Scientist: The surface our binder covers combines strands, loops and the edges of helices on a YbaK prolyl-tRNA synthetase associated domain-containing protein from Bacillota.

The target sequence is: MNPYEQVKAELDKLDIKFDMVEHPAVYTSEEADKYVVGKAGMKVKSLFLTDNKKRNFYLVFMADDKRLDMKKFAERVNEKHIKFASEKILFDKLGLRPGFVSIFGLLNNSARDVKVYFEKSIIGELPLTFHPNDNTKTLFVKMSDLKKFLNDLGYEYNVIEM

The starting minibinder, 72 residues long, is: QDLEEVKYLHYIFDEYGEEDALEALESLVLDSGDFKYFLDNIIEYKENTKDEKDKKFFENMLKKLEEIKEAQ

How do they meet?

Colleague: Mainly through the binder's first two helices. Helix 1 lies against target residues including T28, S29, F84 and P98, while helix 2 pairs acidic side chains with the target's K54, R67 and K83. All structures and binding changes here are computed, with no measurement to confirm them. Each trial builds on the current lead, the best design so far.

Scientist: Does Y8N strengthen binding to the target?

Colleague: No, predicted binding gets weaker. Y8, in binder helix 1, hydrogen-bonds to the backbone of target A85 and rests against A85, S86, E87 and P98. The variant has no reliable pose, but asparagine is probably too small to cover that patch.

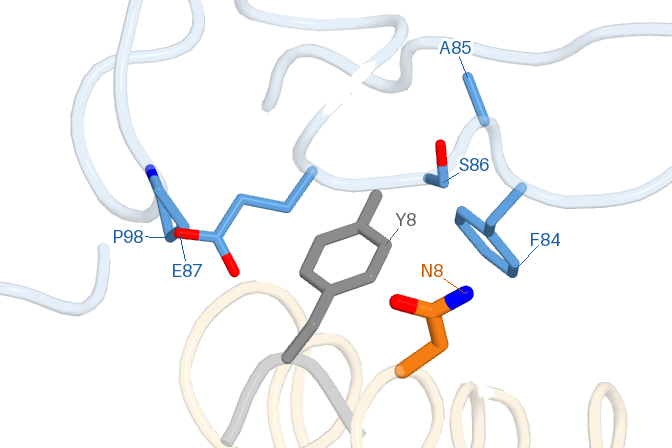
Y8N beside target F84, A85, S86, E87 and P98, with the old side chain gray, the new one orange and target residues blue. In every panel, a dashed line is a polar contact in that particular model; only those that persist from model to model count as bonds in the text.

Scientist: Is E15D an improvement or a regression over the current lead?

Colleague: A predicted regression. Binder E15, also in helix 1, touches target T28 and hydrogen-bonds to both the backbone and side chain of S29. Aspartate's placement is uncertain. It keeps the charge but is one carbon shorter, which suggests that reach matters.

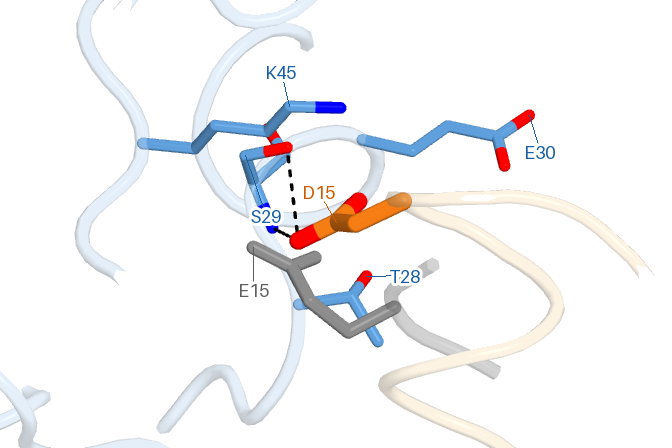
E15D near target T28, S29, E30 and K45.

Scientist: Does E19Q make the binder stickier?

Colleague: No, it is modelled as about equally sticky, so the starting design stays. E19 in binder helix 2 forms a salt bridge with target R67. Glutamine still touches R67 without the charge pairing, so that bridge seems to add little.

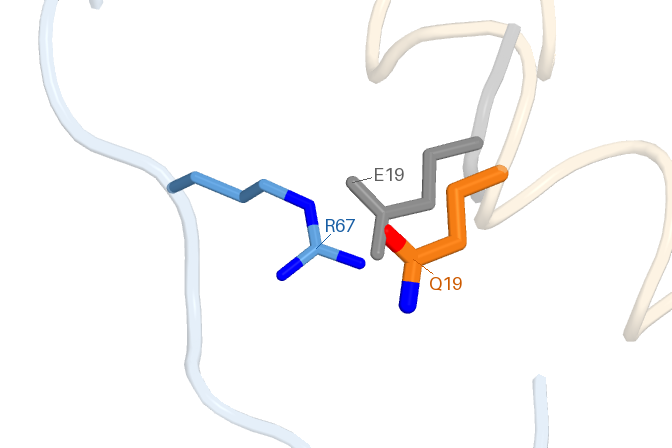
E19Q beside target R67.

Scientist: Does Y16F strengthen binding?

Colleague: Yes, predicted binding is stronger, and this variant becomes the current lead. Y16 in binder helix 1 hydrogen-bonds to the backbone of target S46 and contacts L47 and F84. Phenylalanine gives up that bond, keeps both contacts and adds target K45. This largely nonpolar spot may not repay the cost of stripping water from a hydroxyl.

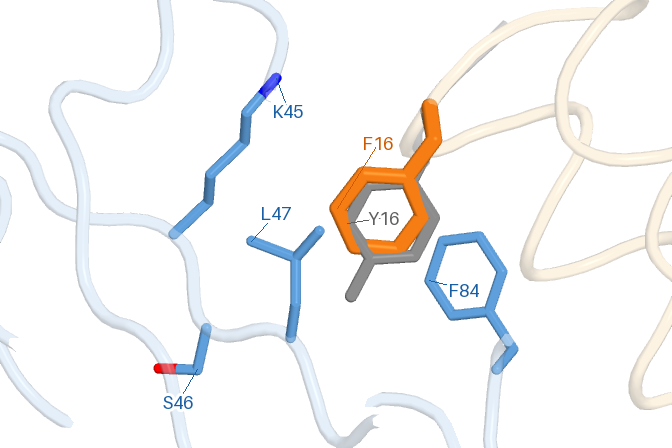
Y16F among target K45, S46, L47 and F84.

Scientist: Is D2Q with I12F an improvement or a regression?

Colleague: A large regression in predicted binding. In the current lead, loop residue D2 makes a backbone hydrogen bond to target R97, and I12 in helix 1 sits against target F84. The variant cannot be placed confidently. A ring at position 12 might crowd F84, but neither substitution is tested alone.

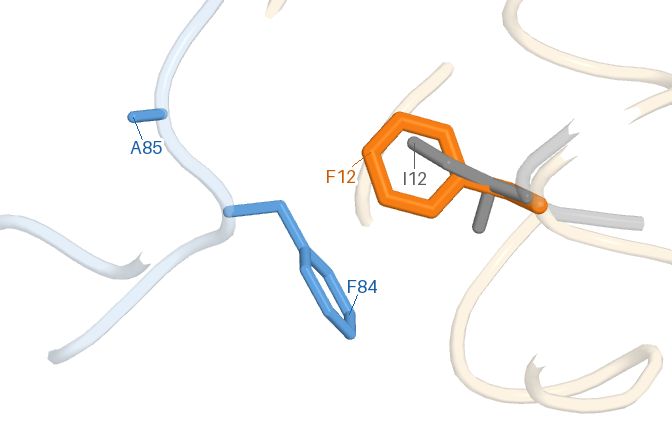
I12F beside target F84 and A85.

Scientist: Does E15L make it stickier?

Colleague: No, it is predicted to be far less sticky. No dependable pose emerges, but leucine's hydrocarbon side chain cannot reproduce glutamate's hydrogen bonds to target S29, a likely reason for the drop.

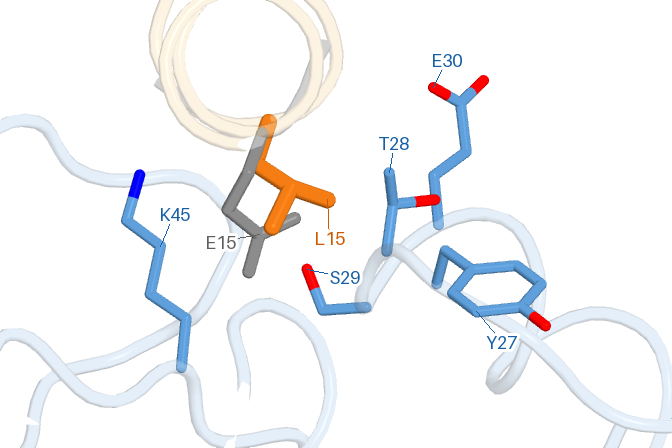
E15L, laid onto the earlier design's pose, near target Y27, T28, S29, E30 and K45.

Scientist: Does E5K strengthen binding?

Colleague: No, computed binding weakens. E5 in binder helix 1 lies near target E87, another negative charge, so lysine might seem a natural partner. The variant's pose is unresolved, and the contacts do not explain the loss.

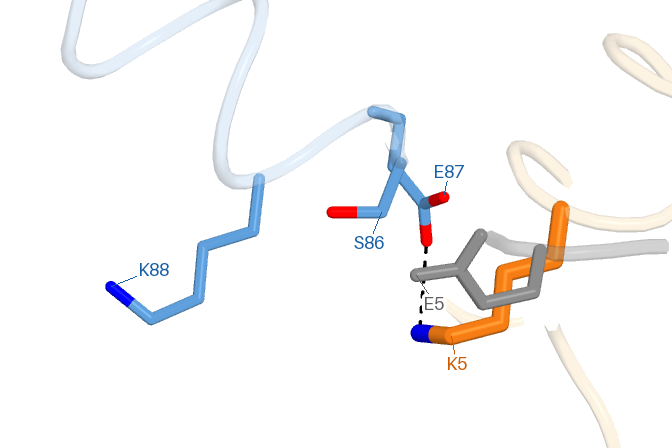
E5K near target S86, E87 and K88.

Scientist: Is Y11L a step forward or back?

Colleague: A step back, by prediction. Y11 in binder helix 1 lies against the target loop at P98 and G99. Where leucine would sit is unclear, but a flat aromatic ring plausibly covers proline and glycine better than a branched side chain does.

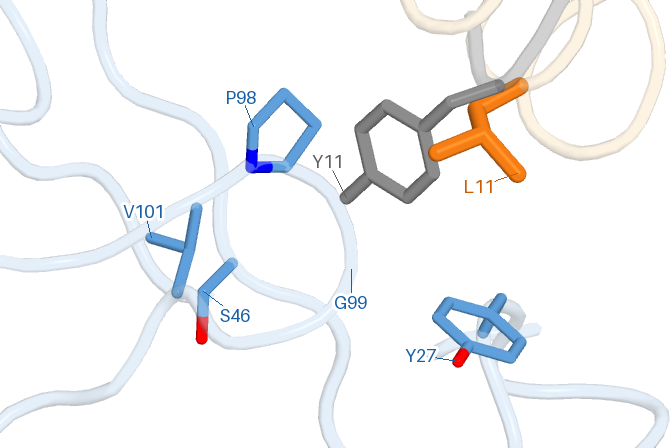
Y11L with target Y27, S46, P98, G99 and V101.

Scientist: Do L3H and Y8I together make the binder stickier?

Colleague: No, the pair is expected to be much less sticky, and it yields no trustworthy pose. Binder loop residue L3 touches target E87 in the current lead. Isoleucine at position 8 lacks tyrosine's ring and its capacity to hydrogen-bond to target A85. That fits the Y8N result, though L3H may share the blame.

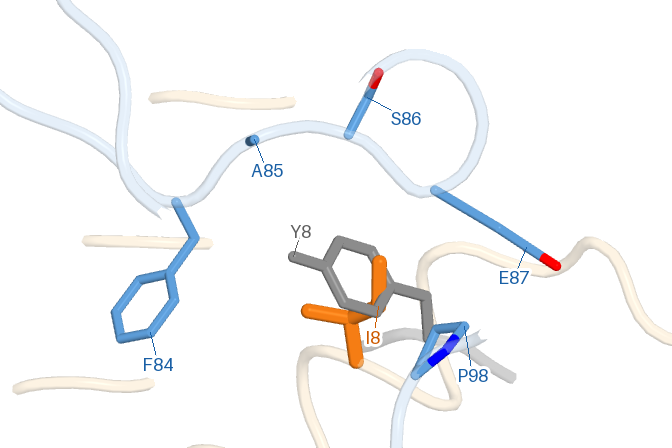
Y8I beside target F84, A85, S86, E87 and P98.

Scientist: Does E5M strengthen binding?

Colleague: No, predicted binding is far weaker. Methionine removes the like charge near target E87, but the complex cannot be modelled with confidence. Both a neutral and a positive replacement fare worse, so glutamate seems to contribute something these contacts do not reveal.

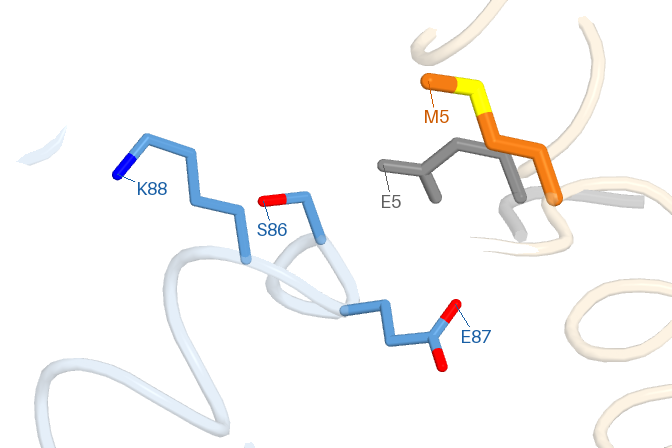
E5M near target S86, E87 and K88.

Scientist: Is L3F with D14L an improvement or a regression?

Colleague: A large predicted improvement, and both substitutions join Y16F in the current lead. Where binder L3 touches only target E87, F3 spreads across E87, K88 and F91. In helix 1, D14 only grazes target T28, whereas L14 settles against it. Binder S27 also gains a hydrogen bond to target K83. Both new side chains probably bury more nonpolar surface, but this trial cannot divide the credit.

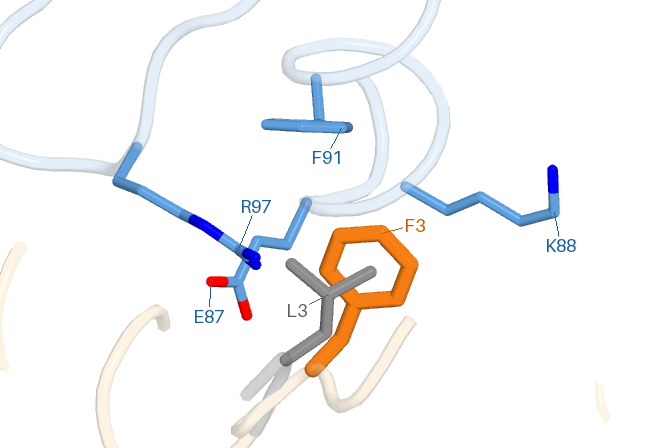
L3F with target E87, K88, F91 and R97.

Scientist: Does N60D make it stickier?

Colleague: No, it is about equally sticky in the prediction, and the substitution is not kept. Position 60 is in binder helix 4, where neither side chain makes a lasting contact with the target.

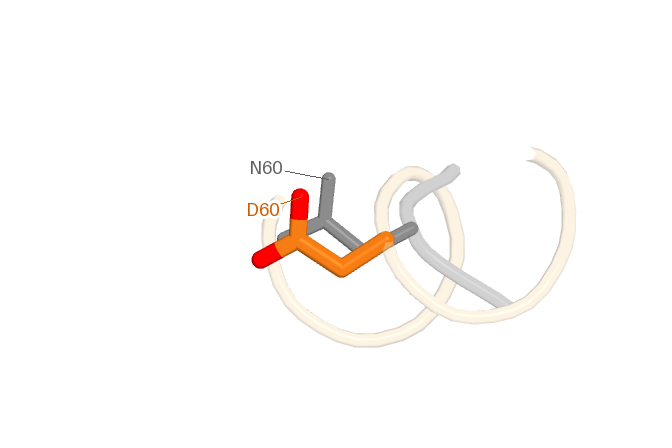
N60D, with no target residue close enough to draw.

Scientist: Does D20L strengthen binding?

Colleague: Yes, modelled binding strengthens, and D20L enters the current lead. D20 in binder helix 2 forms a salt bridge with target R67 and touches F84. Leucine instead meets target L68 and M70, and binder F16 now reaches L68 too. A continuous hydrophobic patch appears to be worth more here than the charge pair.

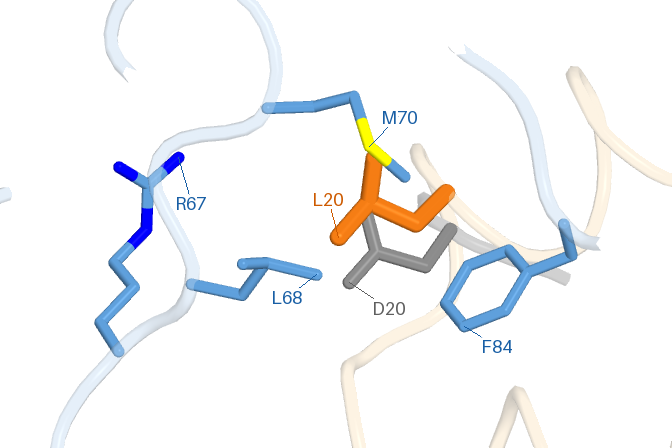
D20L among target R67, L68, M70 and F84.

Scientist: Is E4A with E15L an improvement or a regression?

Colleague: A large computed regression. Binder loop residue E4 makes a backbone hydrogen bond to target E87, which alanine only brushes. L15 still touches target T28 and makes a backbone hydrogen bond to K45, but the bonds to S29 are gone. E15L is already very costly alone in an earlier lead, so the effect of E4A remains uncertain.

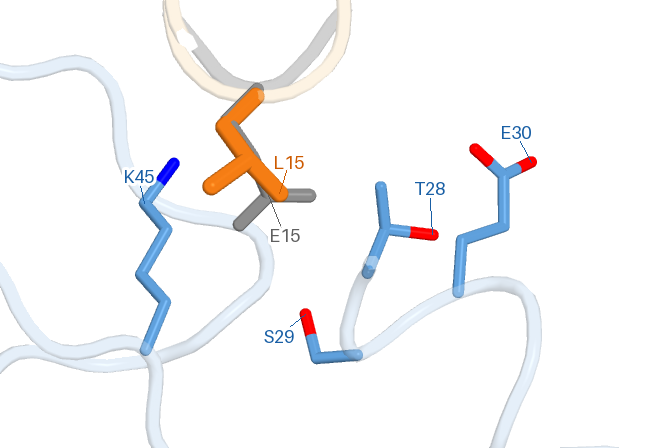
E15L near target T28, S29, E30 and K45.

Scientist: Does E5K make the current lead stickier, now that its other residues have changed?

Colleague: No, it is again predicted to be less sticky. Here binder E5 rests against target E87 and hydrogen-bonds to its backbone, despite their like charges. Lysine gains a salt bridge with E87 but loses that hydrogen bond, and binder Y11 loses contact with target P98. Those losses may outweigh the new attraction.

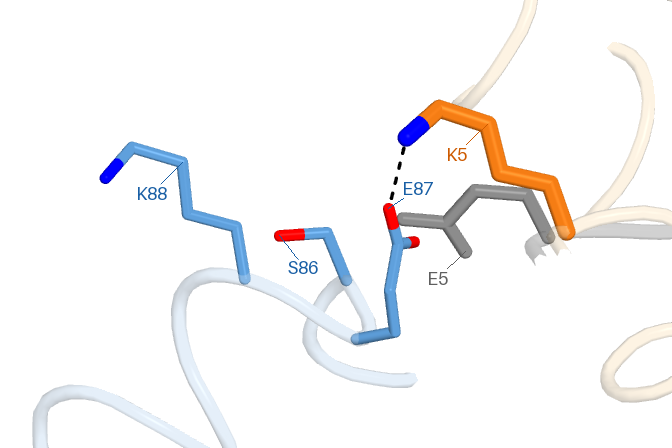
E5K beside target S86, E87 and K88.

Scientist: Does Y8S strengthen binding?

Colleague: No, predicted binding gets much weaker. Serine hydrogen-bonds to target E87 and still touches P98, but lacks tyrosine's bond to the A85 backbone and its packing against S86 and E87. As with asparagine, a small polar group seems a poor replacement for the whole ring.

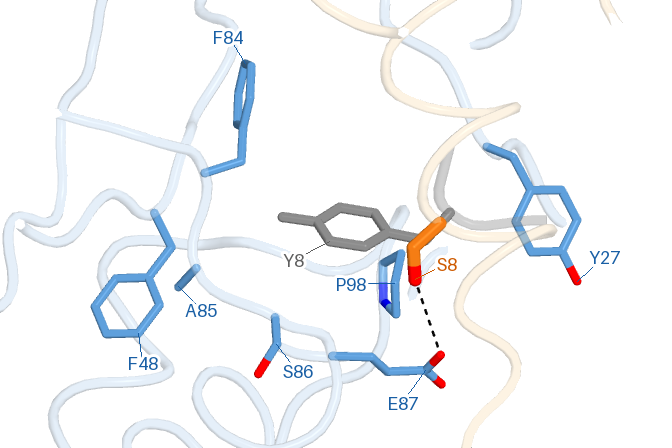
Y8S with target residues including A85, S86, E87 and P98.

Scientist: Is Y8L with E15W a gain or a loss for binding?

Colleague: A large predicted loss. L8 contacts target S86 and P98 but has no bond to A85. W15 lies against target S29 and K45, with a backbone hydrogen bond to K45 but no hydrogen bonds to S29.

Elsewhere, binder E5 gains contact with target S86 and a bond to the K88 backbone. Binder Y11 bonds to the backbone of target S46 but leaves Y27 and P98, and binder L20 leaves target M70. The new contacts apparently fail to make up for the old, though the two substitutions cannot be judged separately.

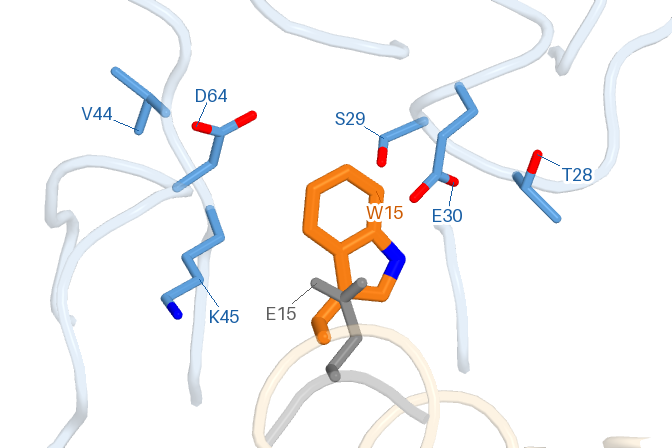
E15W with target T28, S29, E30, V44, K45 and D64.

Scientist: Does F3E make the binder stickier?

Colleague: No, it is modelled as far less sticky. In the current lead, F3 nestles among target E87, K88, F91 and R97. Glutamate holds no stable contact there, although binder E5 gains one with target S86. This single substitution suggests that the ring matters in its own right, probably by covering F91 and the nonpolar stems of the charged residues.

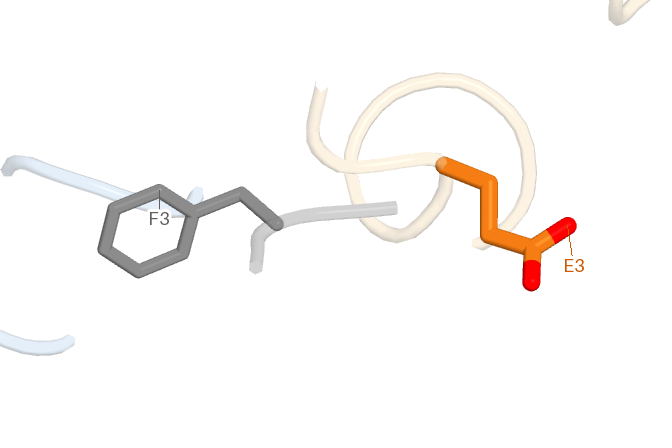
F3E, with the old binder laid onto the new pose and no target residue close enough to draw.

Scientist: Which design ranks best overall?

Colleague: The one carrying L3F, D14L, Y16F and D20L. Its predicted binding is far better than the starting design's, and its interface is modelled with confidence.

Its sequence is: QDFEEVKYLHYIFLEFGEELALEALESLVLDSGDFKYFLDNIIEYKENTKDEKDKKFFENMLKKLEEIKEAQ

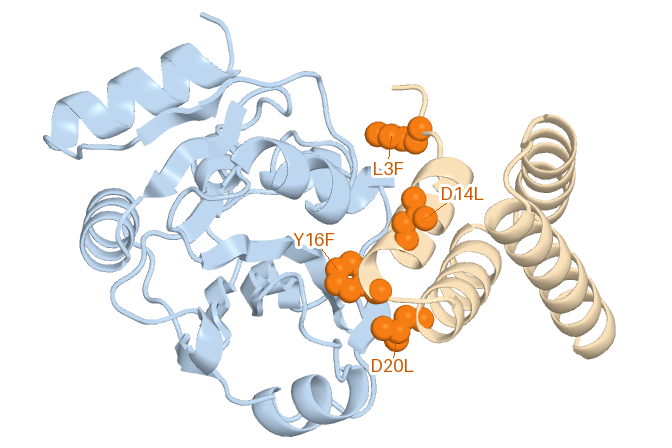
The whole final complex, with the target pale blue, the binder pale orange and the side chains that differ from the start as orange spheres.

Scientist: What does this target want from a binder?

Colleague: The predictions favor aromatic rings over the target's E87 and P98 region: phenylalanine at binder position 3, reaching target F91, and tyrosines at 8 and 11. They also favor phenylalanine at 16 and leucine at 20 on the hydrophobic patch of target L47, L68, M70 and F84. Leucine at 14 and isoleucine at 12 belong to the best design, though neither position is tested alone.

Among polar residues, they favor glutamate at binder position 15, long enough to bond to target S29, and glutamate at 5, despite nearby target E87. They argue against shrinking the tyrosines, putting an acid at position 3, shortening E15 or making it hydrophobic, and replacing E5 on charge alone. Salt bridges to target R67 look dispensable, and one is better traded for hydrophobic contact.